# Nanobody variants against a Bradyrhizobium ketosteroid isomerase

The target is ketosteroid isomerase from Bradyrhizobium.

Target sequence: MAPLPLANTEIVQFFRAWLDTFSGYVREVDYASARPLFHPDVLAFGTHNDVIPGLDQWVSSQWNNVWPKTTDFRFVFDQVTILASPDGTMATVVAPWTSTGYHPDGSSFPRPGRATMVFSKNRDGWLCVHSHMSLNRGVPQASHANRPVKAW

Starting nanobody, numbered sequentially along the chain: EVQLLESGGGEVQPGGSLRLSCAASGFTISDYQMSWYRQAPGKQREWVSTIYNPRVTLYAESVKGRFTISRDNAKNTLYLQMSSLRAEDTAVYYCATNSPDGDSTNGGLSFKYWGQGTLVTVKP

This is the structural model for those sequences.
């Protein structure tokens, strides 16, 4: 039985930095800064939607229904696993995350989830080509914060 | 012909600053993710920083908050501003990109083009 195709140290360091940077854009509600991290034709599953084809649709239908309505999005870095293809052109990030949700009365609740994110390396470098986000079991779907979008 | 030429290395005291430059020719740097790597004597090469565009930059944990990657598109030049330098930052620094004309080569970090490197020495 071949072992899991764990990424080497350089790839792990790169994607840990990628995740940290992306999570910062989520916390700032900065769509414009986050967009270059993704392929324009990225395929996404969110916590609210079925398959979303393309970055523009993903921003308008999923990011905009989650990022301004929650706070404190962060990956759980001691539980992150990064897999890479043997030729180093594809990588998969398996990453639990946490955030804070809000009830309509403004009280908060823990909103943990997990992500599978798939990356492809092309002539331009690494881009995320698939993201699958899900909430942990029993976490409420709706959240009611109302933060402004910093940049589209 | 693709060329990358690093400069700006030298000796510095701990806590000091240096700015490294990477002059690129044969391609337009703004079209590519550009990276800095470093290799200390007897150690494996390690990734330092990558720029997607002026607003989107990534840093290795060991340098975050101390190093800043940037570029000047008019001069076709990549920069690494280093501050609060430590002895463990001593290394030869390289700039790198994937293939300007097509797919990168396989095998881990798929670099097609590297500079010759510039030495940074932080005195003990």
């Amino acid at each position: 039985m071949a072992p899991l195709p764990l990424a080497n140290t350089e790839i792990v360091q790169f994607f840990r930095a990628w995740l940290d940077t992306f999570s910062g854009y989520v916390r700032e509600v900065d769509y414009a800064s986050a967009r270059p991290l993704f392929h324009p034709d990225v395929l996404a599953f969110g916590t609210h939607n079925d398959v979303i084809p393309g970055l523009d649709q993903w921003v308008s239908s999923q990011w905009n229904n989650v990022w301004p309505k929650t706070t404190d999005f962060r990956f759980v870095f001691d539980q992150v696993t990064i897999l890479a293809s043997p030729d180093g052109t594809m990588a998969t990030v398996v990453a639990p995350w946490t955030s804070t949700g809000y009830h309509p009365d403004g009280s908060s609740f823990p909103r943990p989830g997990r992500a599978t994110m798939v990356f492809s390396k092309n002539r331009d470098g690494w881009l995320c080509v698939h993201s699958h986000m899900s909430l942990n079991r029993g976490v409420p779907q709706a959240s009611h914060a109302n933060r402004p979008v910093k940049a589209w | 012909e693709v060329q990358l030429l690093e400069s700006g290395g030298g000796e510095v005291q701990p806590g000091g600053s240096l700015r490294l430059s990477c002059a690129a020719s044969g391609f337009t740097i703004s079209d590519y993710q550009m990276s800095w790597y470093r290799q200390a004597p007897g150690k494996q090469r390690e990734w330092v920083s990558t720029i997607y565009n002026p607003r989107v930059t990534l840093y290795a944990e060991s340098v975050k908050g101390r190093f800043t990657i940037s570029r000047d598109n008019a001069k076709n030049t990549l920069y690494l501003q280093m501050s609060s330098l430590r002895a463990e930052d001593t290394a030869v620094y390289y700039c790198a990109t994937n293939s300007p004309d097509g797919d990168s080569t396989n095998g881990g970090l798929s670099f097609k083009y590297w500079g010759q490197g510039t030495l940074v020495t932080v005195k003990p």

Every structure here, like every gain, loss or tie, is a computed estimate rather than a measurement.

## CDR2 and CDR3

The first variant puts leucine in place of Tyr52 in CDR2 and glycine in place of Ser99 in CDR3, and it underperforms the starting sequence by a wide margin in silico. Tyr52 lies against the target's Phe14 and Leu37 and hydrogen-bonds to the backbone of its Trp126, while Ser99 only grazes the target's Arg123. The variant cannot be placed reliably on the target. Leucine has neither the ring nor the hydroxyl of tyrosine, which makes it the likelier cause, although the two mutations are not separated here.

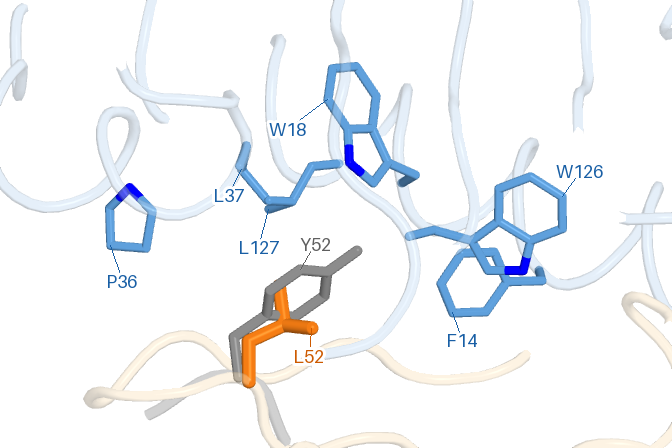
Leucine (orange) in place of Tyr52 (gray), with target residues in blue, including Phe14, Leu37 and Trp126. The close-ups each come from a single predicted structure, whose polar contacts are dashed; the text counts only contacts that most of the models share.

With serine in place of Asn106 in CDR3, the nanobody performs about level with the parent sequence in silico, and the mutation is not kept. The asparagine just brushes the target's Asp87, and the serine makes no lasting contact, so little seems to depend on this side chain. A hydrogen bond appears between framework Tyr37 and the target's Glu10, without evident benefit.

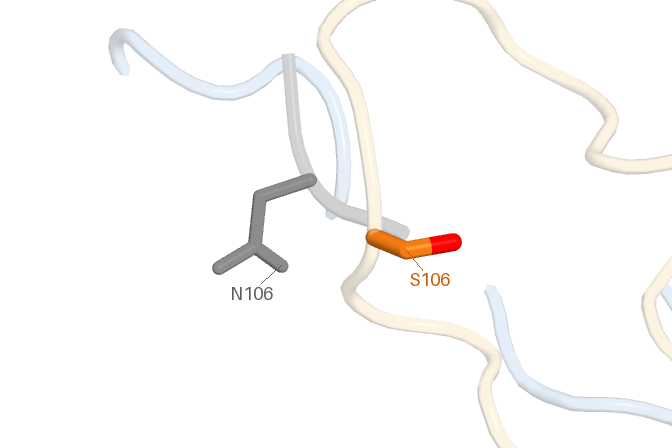
Serine in place of Asn106, with the old binder laid onto the new pose and no target residue near enough to draw.

Leucine in place of Tyr52, now paired with glycine in place of Arg55, underperforms severely in silico. In the parent sequence, Arg55 forms a salt bridge with the target's Asp30 and hydrogen-bonds to its Ser33 and, through the binder backbone, to its Tyr25. The variant has no dependable pose. Removing both side chains plausibly strips CDR2 of much of its hold, though the share of each is unknown.

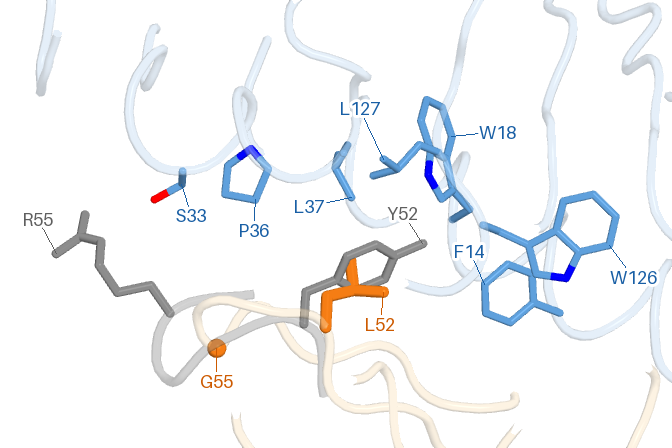
Leucine in place of Tyr52 and glycine in place of Arg55, near the target's Phe14, Ser33, Pro36, Leu37 and Trp126.

Also in CDR2, aspartate in place of Asn53 together with isoleucine in place of Leu58 greatly underperforms the parent sequence in silico. Asn53 hardly reaches the target's Pro36, but Leu58 nestles among Phe14, Ala17, Trp18 and Thr21 on a target helix. No convincing complex is predicted for the variant. Isoleucine branches closer to the backbone and may fit that patch poorly, or the new charge at position 53 may be unwelcome.

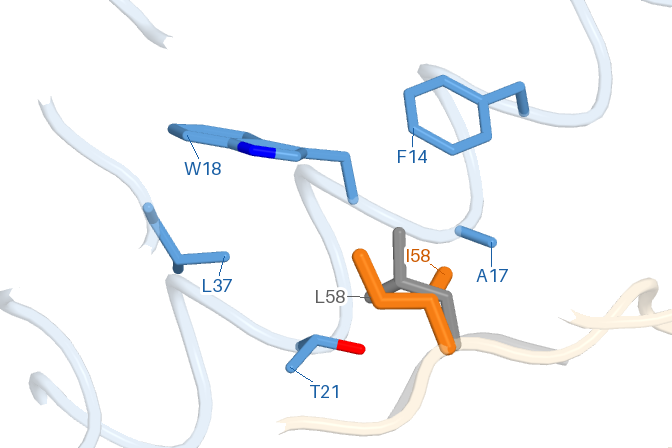
Isoleucine in place of Leu58, with the target's Phe14, Ala17, Trp18, Thr21 and Leu37.

## CDR1, CDR3 and the target segment from Lys121 to Leu127

Lysine in place of Asp31 in CDR1 outperforms the parent sequence in silico and is carried forward. Either residue only skims the target's Asp124. Elsewhere, the binder's Ser99 gains a hydrogen bond to the backbone of the target's Arg123, while framework Arg45 loses its salt bridge to the target's Glu10. That trade does not clearly explain the gain, but replacing a negative charge with a positive one near an aspartate may improve the local electrostatics.

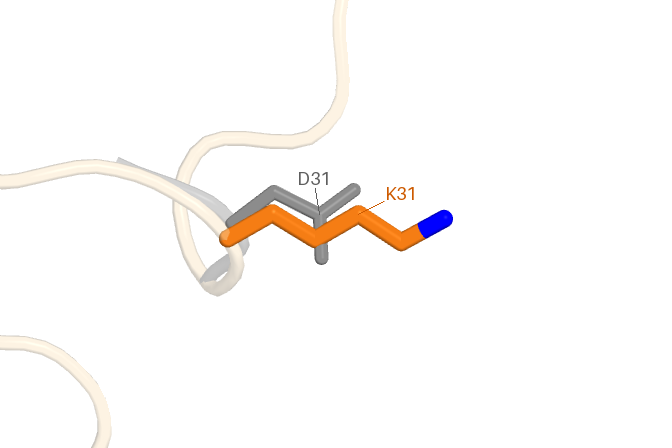
Lysine in place of Asp31, with no target residue close enough to be drawn.

The next variant has glycine in place of Leu109 and aspartate in place of Phe111, both in CDR3. It far outperforms the parent sequence in silico, and both mutations are kept. Leu109 has no steady partner in the parent sequence, whereas the backbone of Gly109 hydrogen-bonds to the target's Lys121 and to the backbone of its Asp87. Phe111 merely rests against that lysine, while Asp111 forms a salt bridge with it.

Around them, the binder's Arg45 regains its salt bridge to the target's Glu10, and its Trp47 and Asn98 settle against the target's Glu10 and Lys121, respectively, although its Ser99 and Ser110 give up hydrogen bonds. Glycine probably lets the loop approach more closely while aspartate complements the lysine's charge, but the credit belongs to the pair.

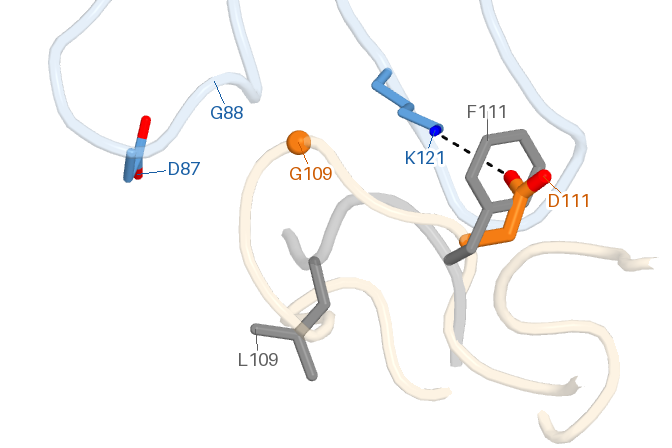
Glycine in place of Leu109 and aspartate in place of Phe111, with the target's Asp87, Gly88 and Lys121 and the old binder laid onto the new pose.

On this background, histidine in place of Gln33 in CDR1 underperforms heavily in silico. Gln33 lies along the target's Asp124, Gly125 and Trp126, hydrogen-bonding to the backbone at both ends of that stretch. Histidine still bonds to the target's Asp124 and now touches its Leu127, but loses both the packing and the hydrogen bond at Trp126. A rigid ring seems unable to put a polar group where the flexible amide does.

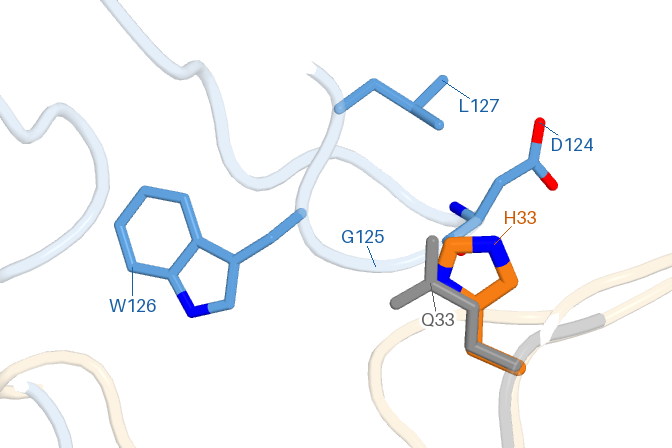
Histidine in place of Gln33, beside the target's Asp124, Gly125, Trp126 and Leu127.

## The helical patch and the target's Lys121

Combining threonine in place of Leu58 with glutamate in place of Asp111 gives a variant that greatly underperforms in silico. Its placement on the target is too uncertain to read contacts from. Threonine offers less nonpolar surface to the patch around the target's Phe14 and Trp18, and glutamate, though still negative, may be too long for the salt bridge to its Lys121. Either could be responsible.

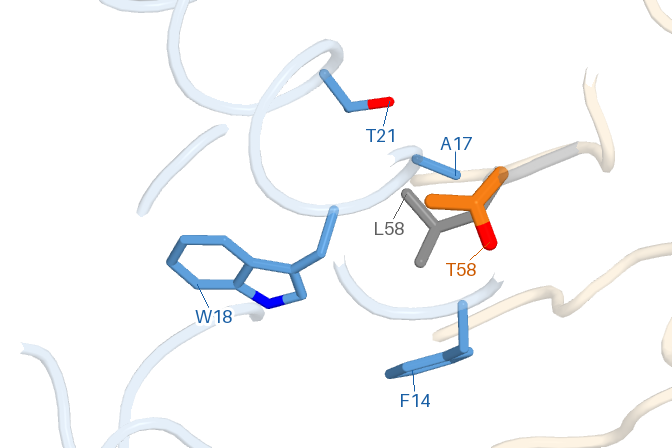
Threonine in place of Leu58, with the variant laid onto the earlier pose beside the target's Phe14, Ala17, Trp18 and Thr21.

Phenylalanine in place of Asp103, with serine in place of Asp111, also underperforms by a large margin in silico. Asp103 has no stable target contact in the parent sequence, and the variant yields no trustworthy pose. Serine cannot form the salt bridge to the target's Lys121, which is a plausible cause, but a bulky aromatic at position 103 could also reshape CDR3.

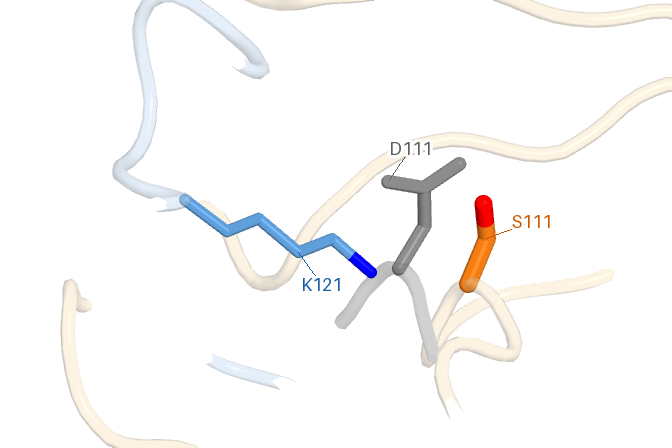
Serine in place of Asp111, next to the target's Lys121.

## Around the target's Arg123 loop

Glycine in place of Ser99, this time alone, outperforms the parent sequence in silico and is retained. Serine sits against the target's Arg123, and glycine scarcely meets it. The new contacts lie farther along CDR3: Thr105 hydrogen-bonds to the backbone of the target's Asp87 and leans on its Thr89, and the Gly108 backbone bonds to the target's Asn8. Added flexibility may let the loop settle better. The result also points toward the loss of Tyr52 as the trouble in the first variant, although the background differs.

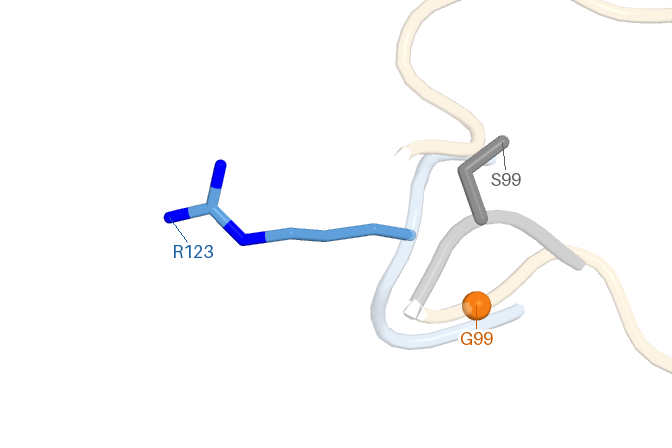
Glycine in place of Ser99, next to the target's Arg123.

A variant with tyrosine in place of Asn53 and serine in place of Asn98 strongly underperforms the new parent sequence in silico. Position 53 stays at the fringe of the target's Pro36. Ser98 preserves the hydrogen bond that Asn98 makes to the backbone of the target's Asn122, but its packing moves from the target's Lys121 and Asn122 to Arg123. The binder's Thr105 also lets go of the target, suggesting a shift in CDR3, though neither mutation can be blamed alone.

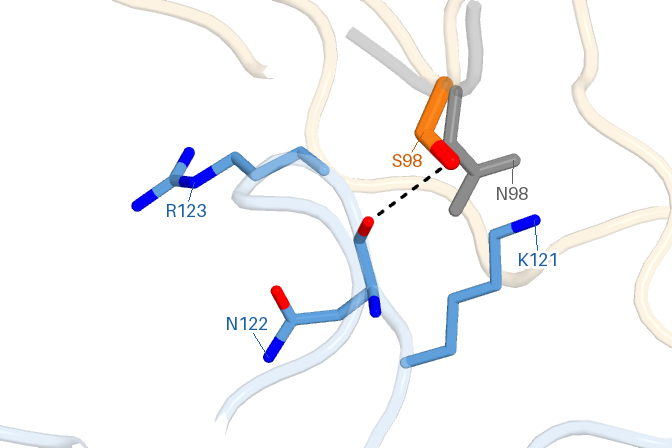
Serine in place of Asn98, with the target's Lys121, Asn122 and Arg123.

With leucine in place of Gly102 in CDR3, the design underperforms sharply in silico. The glycine makes a backbone-to-backbone hydrogen bond with the target's Arg123, whereas leucine only lies against that residue. Hydrogen bonds from the binder's Trp47 to the target's Gln13, and from its Thr105 to the target's Asp87, disappear too. The extra packing apparently cannot make up for the lost backbone pairing.

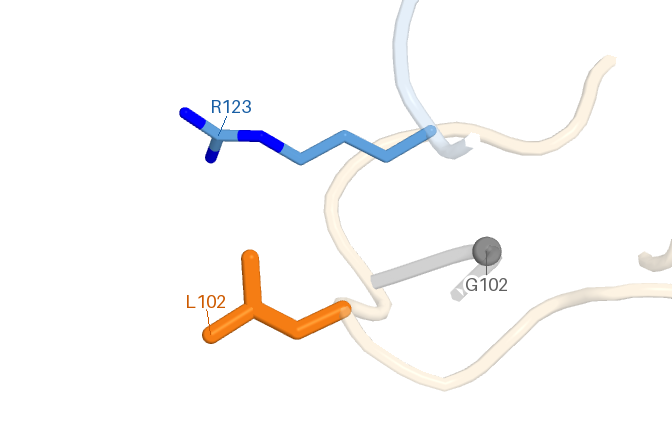
Leucine in place of Gly102 near the target's Arg123, with the old binder laid onto the new pose.

Aspartate in place of Gly102 underperforms the parent sequence in silico as well, though less drastically. One might expect it to pair with the target's Arg123, but it finds no steady partner, and the binder's Trp47 and Thr105 lose the same hydrogen bonds. Since both a nonpolar and a charged side chain undo the backbone pairing, the loop probably needs the small size or conformational freedom of glycine here.

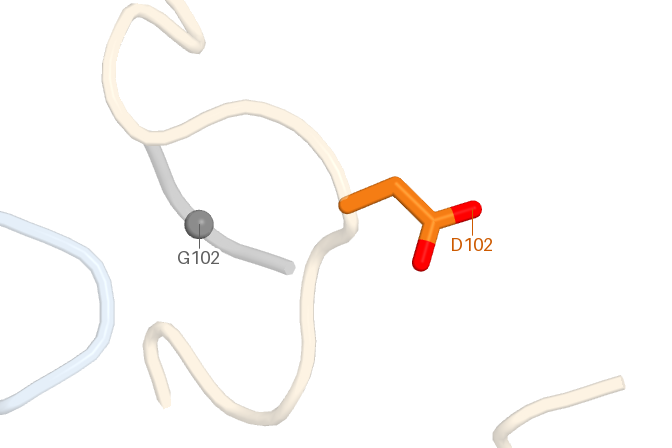
Aspartate in place of Gly102, with the old binder laid onto the new pose and no target residue within drawing distance.

Putting aspartate in place of Asn98 makes the nanobody underperform by a wide margin in silico. Asp98 gains a salt bridge to the target's Lys121 and touches its Arg123, yet gives up the packing and the backbone hydrogen bond at its Asn122. The binder's Thr105 again detaches. A carboxylate cannot donate a hydrogen bond as the amide can, and its charge may add little where the binder's Asp111 already pairs with the lysine.

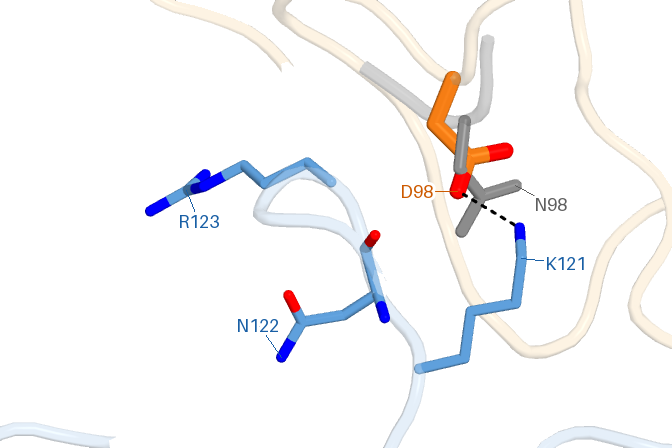
Aspartate in place of Asn98, with the target's Lys121, Asn122 and Arg123.

Back in CDR1, lysine in place of Gln33 greatly underperforms in silico. The glutamine bonds to the backbone of the target's Asp124 and Trp126, while the lysine variant has no reliable pose to inspect. Taken with the histidine result, this suggests that the site calls for glutamine's particular reach and its arrangement of hydrogen-bond donor and acceptor.

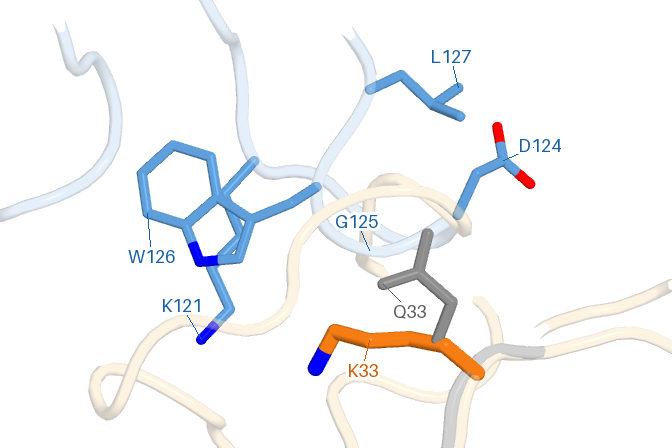
Lysine in place of Gln33, with the variant laid onto the earlier pose near the target's Lys121, Asp124, Gly125, Trp126 and Leu127.

## The whole interface

The best design overall carries lysine in place of Asp31, glycine in place of both Ser99 and Leu109, and aspartate in place of Phe111. It far outperforms the starting nanobody in silico, and its interface is predicted with confidence.

Final sequence: EVQLLESGGGEVQPGGSLRLSCAASGFTISKYQMSWYRQAPGKQREWVSTIYNPRVTLYAESVKGRFTISRDNAKNTLYLQMSSLRAEDTAVYYCATNGPDGDSTNGGGSDKYWGQGTLVTVKP

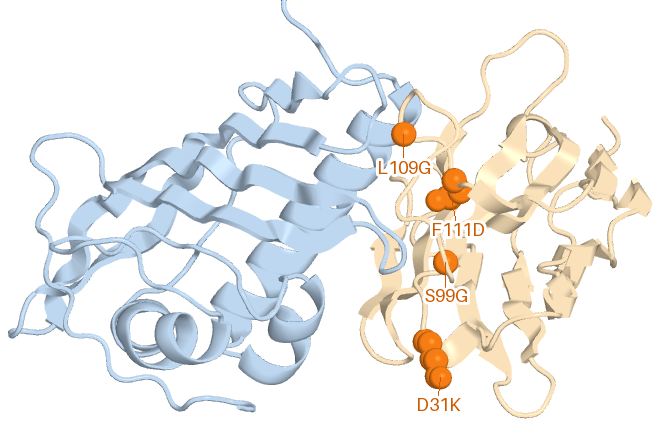
The final complex, with the target in pale blue, the binder in pale orange and the side chains that differ from the start as orange spheres.

On the target's helical face, around Phe14, Ala17, Trp18 and Leu37, the predictions favor a binder with aromatic and aliphatic side chains: Trp47, Tyr52, Val56 and Leu58. The binder's Arg45 and Lys64 flank this patch with salt bridges to the target's Glu10 and Asp20, though neither is varied here.

Along the target segment from Lys121 to Trp126, they favor precisely placed polar groups on the binder: amides at Gln33 and Asn98 to meet the target backbone, Asp111 to meet the lysine, and lysine over aspartate at position 31. In CDR3 they favor glycine at 99 and 102, and at 109 alongside Asp111, probably so that the loop can lie close to the target.

The predictions argue against adding a side chain at binder position 102, exchanging either amide for a charge, and the tested combinations that replace Tyr52, Leu58 or Asp111. A new salt bridge or extra packing looks like a poor trade when it costs a hydrogen bond to this target's backbone.